The target is a ferritin from Bacteroidota, a member of a family of iron-storage proteins.

Target sequence: MLKKSVEDLLNRQIEREGYSSILYLSMASWAETRGYAGVAEWLYAQAEEEKMHMLKIIRYINKKSGKAIIPSFDRPPAEFEGLKIMFDQVLEHEQYITGSINEIVAETEKEKDYSTNNWLQWFVSEQVEEESSVQAIIDKLDLVGDHNLYMFDRDIMSMRTEKGGE

The starting design is a helical minibinder of 68 residues: MTISELIAADRREHARLKARLQRATREGADPRAIRRTIMQGYAVLARIQRRKKLRAALRALNGDDADV

Structure prediction before any mutation:
């Protein structure tokens, strides 16, 4: 059974992952209105992945006979100053999420909750890949500069790891 | 050469490609040349990422500050 301190942090993480999903939806909607169709599709796909992360946590808490609590979420920003700045914000957000996951890992070690610790390793590995993927996008935006964003927008979907058919 | 030295060389190649791309864009170069330069830059960036992952793995085995 989950210790209260671990259960509380897992419930906090539901909010973190759920917010990530709606943040990426807001960014996708903005990108679409700016004519960045490739960026929009990349962000829509990311929003679905974050929803999956939230659901994995909800299901785990229930599996361990805890109580999953679905929170309200703050409204994400609706406006962004440009693609590079927006992806800088994505990286910063993913680093914040990584820190949140690491806090839960540390608490499971303190409480000797080895099954939850082991289960969290999926999230630990996922965050390494999420930060790496966003950094790769940032590096490519830095390469192409403001004058070649159309070519970048056409290229961005090839930068995703294979997730399934489209 | 160490992995760190290879990454440093890759970073220099990236900087050269970025400068070439900026110049070509400013001068209105053929779109195929611009596309080719972008693709060369992407390849260098991908190699940097692979090398960073390898270096991180080897440091986990040999110590965080190991020069691999």
């Amino acid at each position: 059974m989950l210790k209260k301190s671990v259960e509380d942090l897992l419930n906090r993480q539901i909010e973190r992952e759920g917010y990530s999903s709606i943040l990426y939806l807001s960014m996708a909607s903005w990108a679409e209105t700016r004519g960045y169709a490739g960026v929009a599709e990349w962000l829509y796909a990311q929003a679905e992945e974050e929803k999956m992360h939230m659901l994995k946590i909800i299901r785990y808490i229930n599996k361990k006979s805890g109580k999953a609590i679905i929170p309200s979420f703050d409204r994400p920003p609706a406006e962004f100053e440009g693609l590079k700045i927006m992806f800088d914000q994505v990286l910063e957000h993913e680093q914040y999420i990584t820190g949140s996951i690491n806090e839960i890992v540390a608490e499971t070690e303190k409480e000797k909750d080895y099954s939850t610790n082991n289960w969290l390793q999926w999230f630990v590995s996922e965050q390494v890949e999420e930060e790496s993927s966003v950094q790769a996008i940032i590096d490519k935006l830095d390469l192409v500069g403001d004058h070649n964003l159309y070519m970048f927008d056409r290229d961005i979907m090839s930068m995703r790891t294979e997730k399934g058919g489209e | 050469m160490t992995i760190s030295e290879l990454i440093a060389a890759d970073r220099r190649e990236h900087a050269r490609l970025k400068a070439r791309l900026q110049r070509a864009t400013r001068e209105g170069a053929d779109p195929r040349a611009i596309r080719r330069t972008i693709m060369q830059g992407y390849a260098v960036l991908a190699r940097i990422q692979r090398r960073k992952k390898l270096r991180a793995a080897l440091r986990a085995l040999n110590g965080d500050d190991a020069d691999v």

The site lies on helices near the target's C-terminus. Leu143, Val144 and Met151 form a hydrophobic patch, accompanied by the loop residues His147 and Asn148 and by charged residues including Glu129, Asp139, Lys140, Asp142 and Asp155. Throughout, residues numbered above 100 belong to the target and all others to the binder.

All structures and binding effects described here are computed predictions, not experimental findings. Each candidate is made from, and compared with, the best design so far, called the parent.

## Candidate 1

If Ile38Met is made, the binder is predicted to bind the target worse. In the parent, Ile38 on the second helix rests against Val144, Asn148 and Met151. The variant cannot be placed on the target with confidence, so contacts do not explain the loss. The swap is dropped.

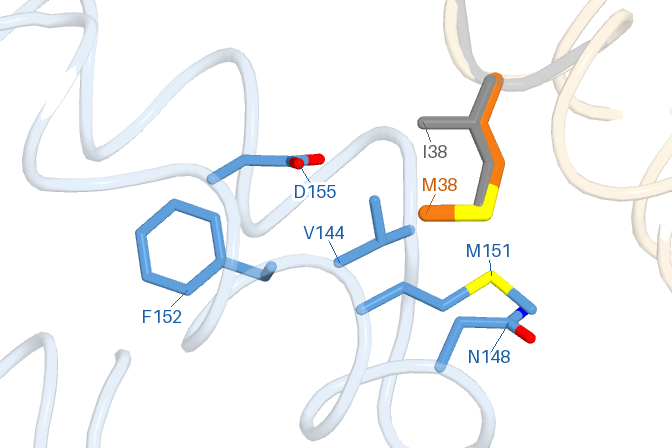
Ile38Met, overlaid on the parent's pose, with the old side chain gray, the new one orange and target residues, including Val144, Asn148 and Met151, blue. These views use one predicted model apiece and draw its polar contacts as dashes; a bond that most other predictions lack is treated as absent in the text.

## Candidate 2

In the variant with Lys18Arg, Ile34Thr, Leu45Phe and Gln49Met, predicted binding is far weaker than in the parent. The swaps alter Lys18's salt bridge to Asp142, Ile34's contact with Met151 and Leu45's with Asp139 and Lys140, whereas Gln49 only grazes Ser132. No reliable pose emerges and no single swap can be blamed. All are discarded.

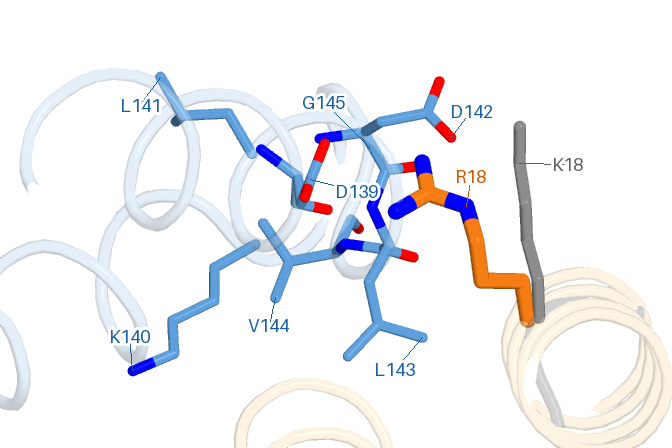
Lys18Arg, overlaid on the parent's pose near target Asp142 and Leu143.

## Candidate 3

Pro31Val with Leu45Lys: a worse predicted binder. Pro31 only brushes Met151, while Leu45 lies against Asp139 and Lys140. A lysine there might be repelled by Lys140, but the variant's placement is uncertain and either swap could be responsible. The parent stays.

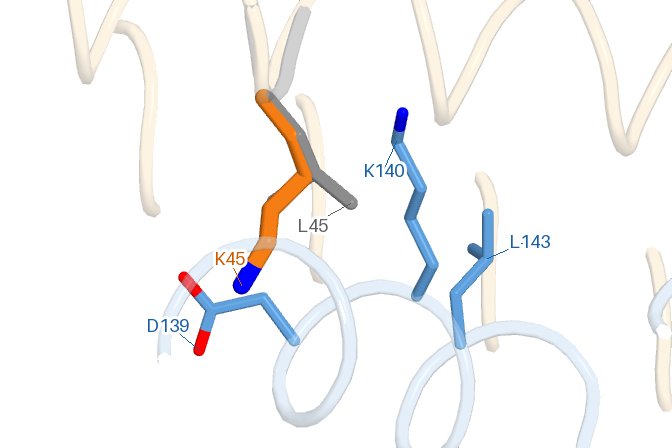
Leu45Lys, overlaid on the parent's pose beside target Asp139, Lys140 and Leu143.

## Candidate 4

Introducing Lys18Arg, Leu21Met, Ile34Gln and Arg35Tyr within the binding region is predicted to strongly disfavor binding. The original residues contact Asp142, Leu143, Met151 and Asp155, respectively. Tyrosine cannot reproduce Arg35's salt bridge, and glutamine is a polar partner for Met151, though without a dependable pose these remain possible causes only. None is kept.

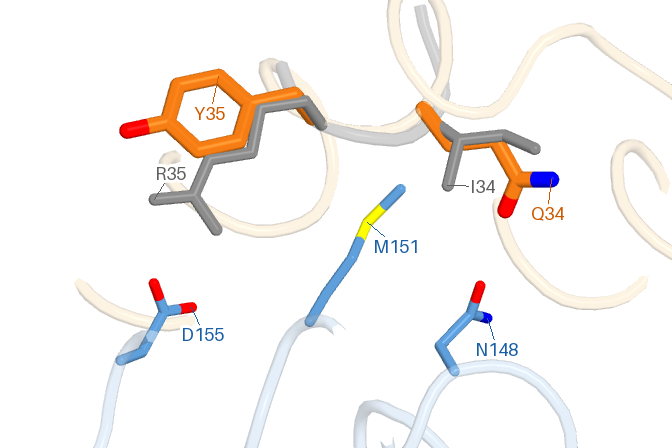
Arg35Tyr and Ile34Gln, overlaid on the parent's pose near target Met151 and Asp155.

## Candidate 5

If Ile34Trp, Arg35Ala, Ile38Val and Leu45Phe are made, the binder is expected to bind worse. They resize three hydrophobic interface residues and remove the charge that pairs with Asp155. Any of these could matter, since the new binding mode is unresolved. The parent is retained.

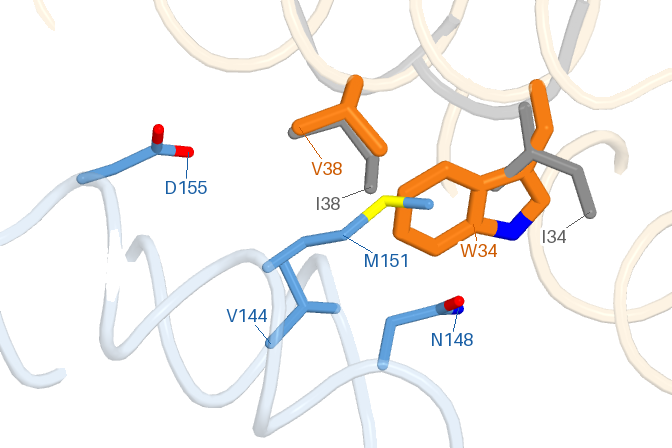
Ile34Trp and Ile38Val, overlaid on the parent's pose near target Val144, Asn148 and Met151.

## Candidate 6

In the Ala46Asp variant, predicted binding is far stronger than in the parent. Ala46, on the second helix, makes no lasting contact, whereas aspartate forms a salt bridge with Lys140. Tyr42 also gains contact with Met159. The new charge pair apparently outweighs any repulsion from nearby Glu162, and this candidate becomes the parent.

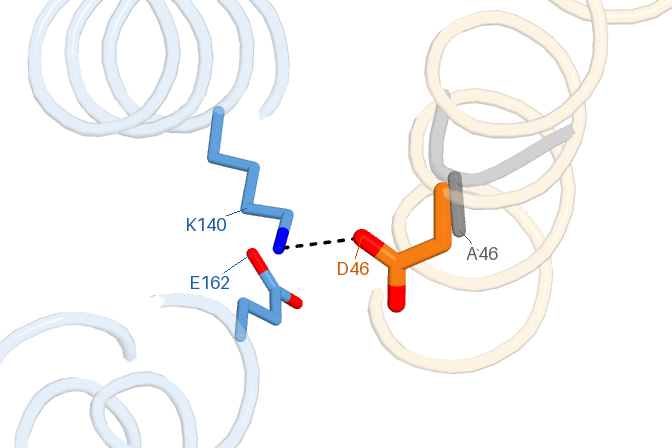
Ala46Asp with target Lys140 and Glu162.

## Candidate 7

Arg35Lys, Ile38Leu, Gln49Met and Lys53Ala together: a far worse predicted binder. Lys35 still pairs with Asp155, Leu38 trades Asn148 for Leu143, and Met49 meets Gln135. Ala53, however, loses the salt bridge to Glu129. That loss is a plausible cause, although it is not tested alone. The set is dropped.

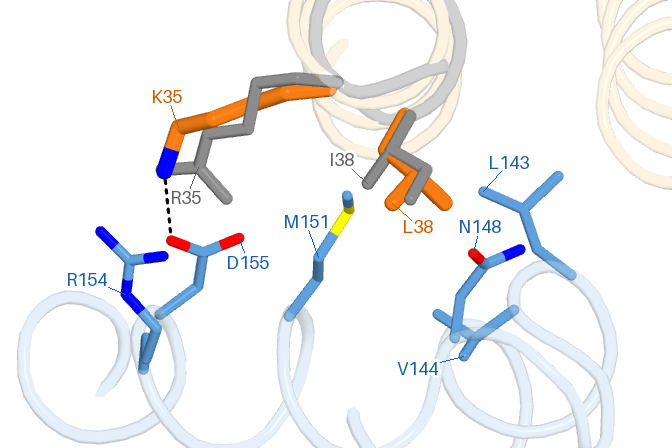
Ile38Leu and Arg35Lys with target Leu143, Val144, Met151 and Asp155.

## Candidate 8

Pairing Leu21Val with Arg35Lys has a roughly neutral influence on modelled binding. On the first helix, the shorter Val21 keeps Val144 but loses Leu143, which Lys18 picks up. Lys35 preserves the bridge to Asp155, no longer sits close to the like-charged Arg154, and touches Met151 as Ile34 releases it. Gains and losses seem to cancel, and the parent stays.

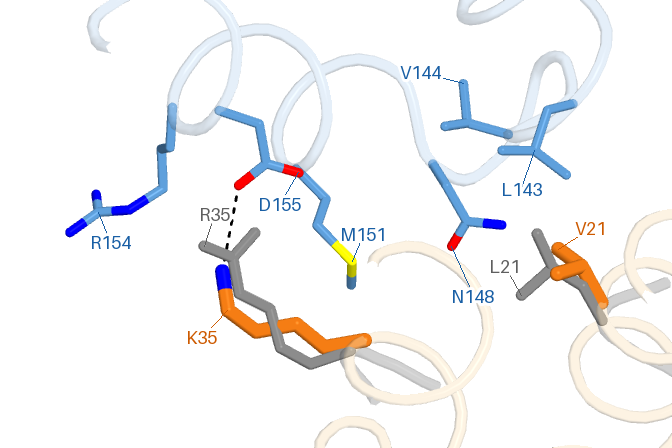
Leu21Val and Arg35Lys with target Leu143, Val144, Met151, Arg154 and Asp155.

## Candidate 9

If Lys18Met, Pro31Gly, Arg35Lys and Gly41Phe are made, the binder is predicted to bind far worse. Methionine cannot form Lys18's salt bridge with Asp142, and phenylalanine may crowd Leu143, which Gly41 only skims. There is no trustworthy pose to check either idea against, and the swaps are discarded.

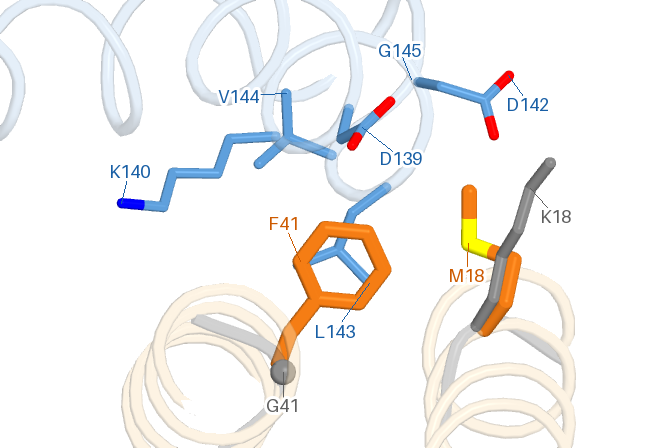
Lys18Met and Gly41Phe, overlaid on the parent's pose near target Asp142 and Leu143.

## Candidate 10

In the variant with Ala24Leu, Gly41Ala, Asp46Ala and Asp64Gly, computed binding is far weaker. Positions 24 and 64 make no steady contact before or after. Ala41 gains Leu143, but Tyr42 loses Val144 and Leu45 loses Leu143. Removing Asp46's bridge to Lys140 is the likeliest cause, given candidate 6, though the other swaps may contribute. The parent is kept.

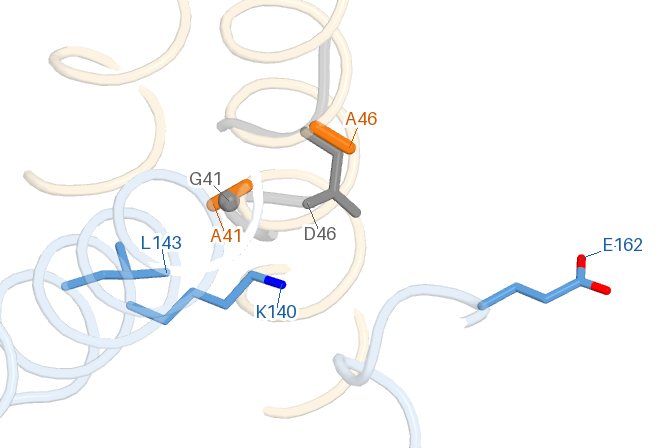
Asp46Ala and Gly41Ala with target Lys140, Leu143 and Glu162.

## Candidate 11

Arg35Leu with Leu45Phe: a far worse binder by prediction. Leucine cannot pair with Asp155, and an aromatic ring may fit poorly where Leu45 meets Asp139, Lys140 and Leu143. The variant has no well-defined placement, and the two effects cannot be separated. Neither swap is carried forward.

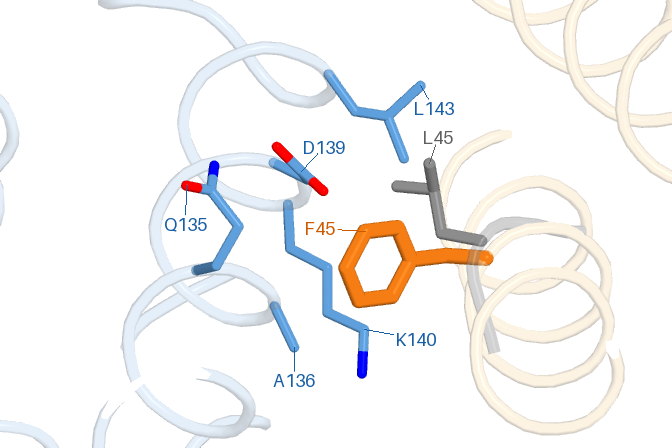
Leu45Phe, overlaid on the parent's pose near target Asp139, Lys140 and Leu143.

## Candidate 12

Tyr42Glu and Leu45Ile, within the binding region, strongly disfavor modelled binding. Tyr42 spans Lys140, Leu143, Val144 and Met159 and hydrogen-bonds to Asp155. Glutamate abandons the hydrophobic partners and puts a negative charge beside Asp155. Because Ile45 keeps leucine's contacts and adds Ala136, losing tyrosine is the more probable cause. The parent stands.

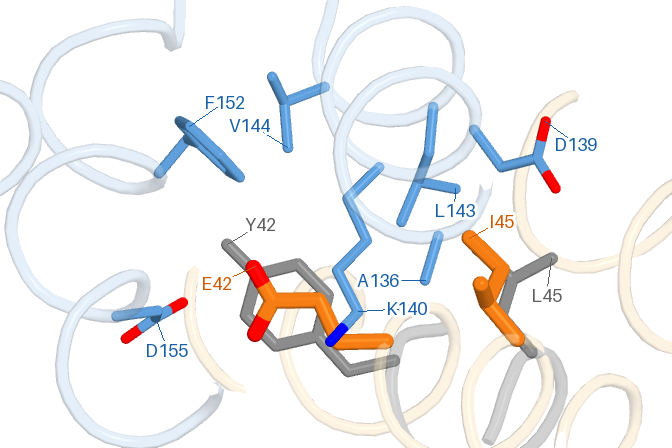
Tyr42Glu and Leu45Ile with target Ala136, Lys140, Leu143, Val144 and Asp155.

## Candidate 13

If His14Val and Leu21Ile are made, the binder is expected to bind better. Both lie on the first helix. Val14 largely gives up histidine's contact with Leu143, and Ile21 keeps Leu143 but loses Val144. Elsewhere, Lys18 gains Leu143 and Gln49 gains Ala136. The swapped residues' own contacts do not explain the gain, which may reflect a small shift in seating. This candidate becomes the parent.

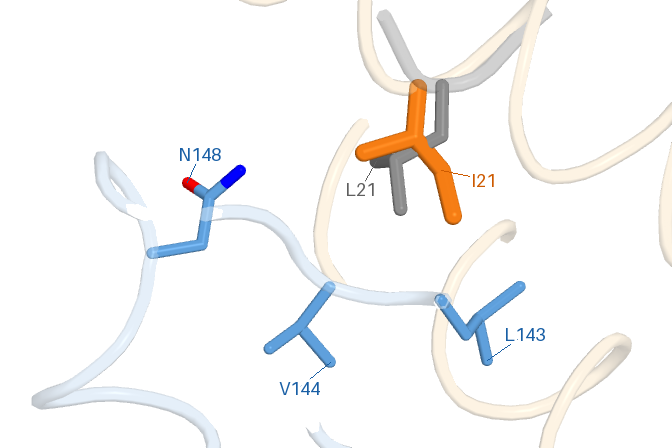
Leu21Ile with target Leu143, Val144 and Asn148.

## Candidate 14

In the variant with Val14Leu, Ile21Leu, Met39Gln and Leu61Ala, predicted binding is weaker. Leu14 scarcely reaches Leu143, Leu21 regains Val144, Gln39 hydrogen-bonds to Asp155, and position 61 stays out of contact. Lys18 exchanges packing against Asp142 for a hydrogen bond to its backbone, and Gln49 loses Ala136. Added hydrogen bonds thus need not help, and the contacts show no clear cause. The parent remains.

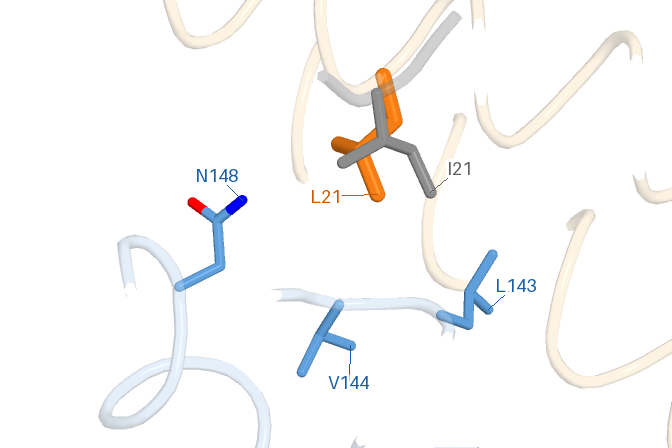
Ile21Leu with target Leu143, Val144 and Asn148.

## Candidate 15

Ile38Met on the present parent: essentially no change in predicted binding. Methionine meets Val144, Asn148 and Met151 as isoleucine does, and Tyr42 gains Phe152. The same swap is unfavorable in candidate 1, which suggests that its effect depends on the surrounding sequence. It is not adopted here.

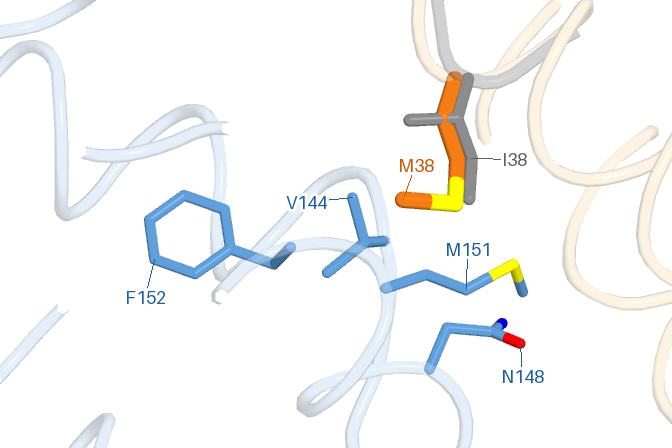
Ile38Met with target Val144, Asn148, Met151 and Phe152.

## Candidate 16

Combining Ala33Val, Ile38Met, Leu45Ile and Asn62Leu on the second helix is predicted to favor binding. Met38 now trades Asn148 for Phe152, and Ile45 adds Ala136. Ile21 also gains Val144, Arg35 gains Met151 and Tyr42 gains Phe152. Broader hydrophobic packing may account for the improvement, although Val33 and Leu62, which make no steady contact, could act indirectly. All four swaps are kept.

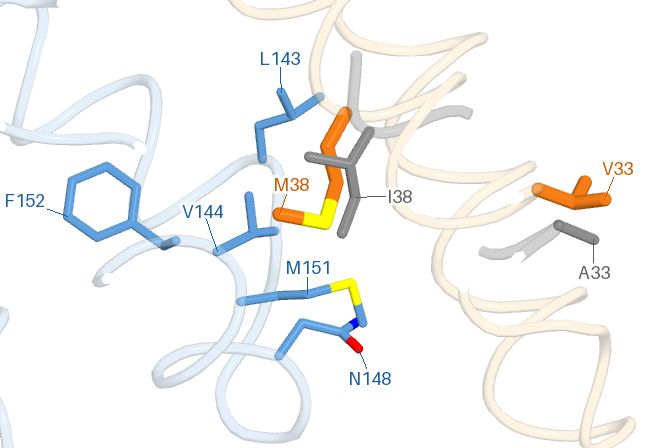
Ile38Met and Ala33Val with target Val144, Met151 and Phe152.

## The resulting interface

Candidate 16 is the best design overall and is predicted to bind far better than the start. It carries His14Val, Leu21Ile, Ala33Val, Ile38Met, Leu45Ile, Ala46Asp and Asn62Leu.

Final sequence: MTISELIAADRREVARLKARIQRATREGADPRVIRRTMMQGYAVIDRIQRRKKLRAALRALLGDDADV

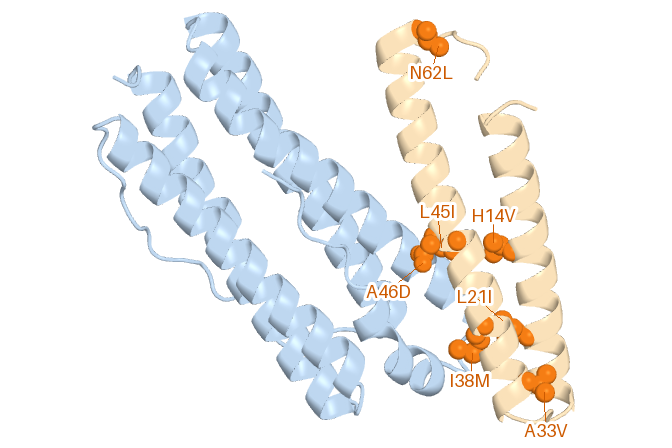
The final complex, with the target pale blue, the binder pale orange and side chains that differ from the start as orange spheres.

The predictions favor a hydrophobic center built around the binder's Tyr42, whose ring reaches Leu143, Val144, Phe152 and Met159. Medium-sized nonpolar side chains surround it: Ile21 against Leu143 and Val144, Ile34 and Met38 against Met151, and Ile45 between Ala136 and Leu143.

Around this center they favor complementary charges. Asp46 opposite Lys140 has the clearest support, while positive residues at 18, 35 and 53 pair with Asp142, Asp155 and Glu129. Polar Thr25 and Gln49 add hydrogen bonds to Asn148 and Ser132.

The predictions disfavor candidates that remove these salt bridges, put an acid at 42, make 34 polar, or place phenylalanine at 41 or 45. Those swaps occur only in combinations, so each is a caution rather than an isolated effect.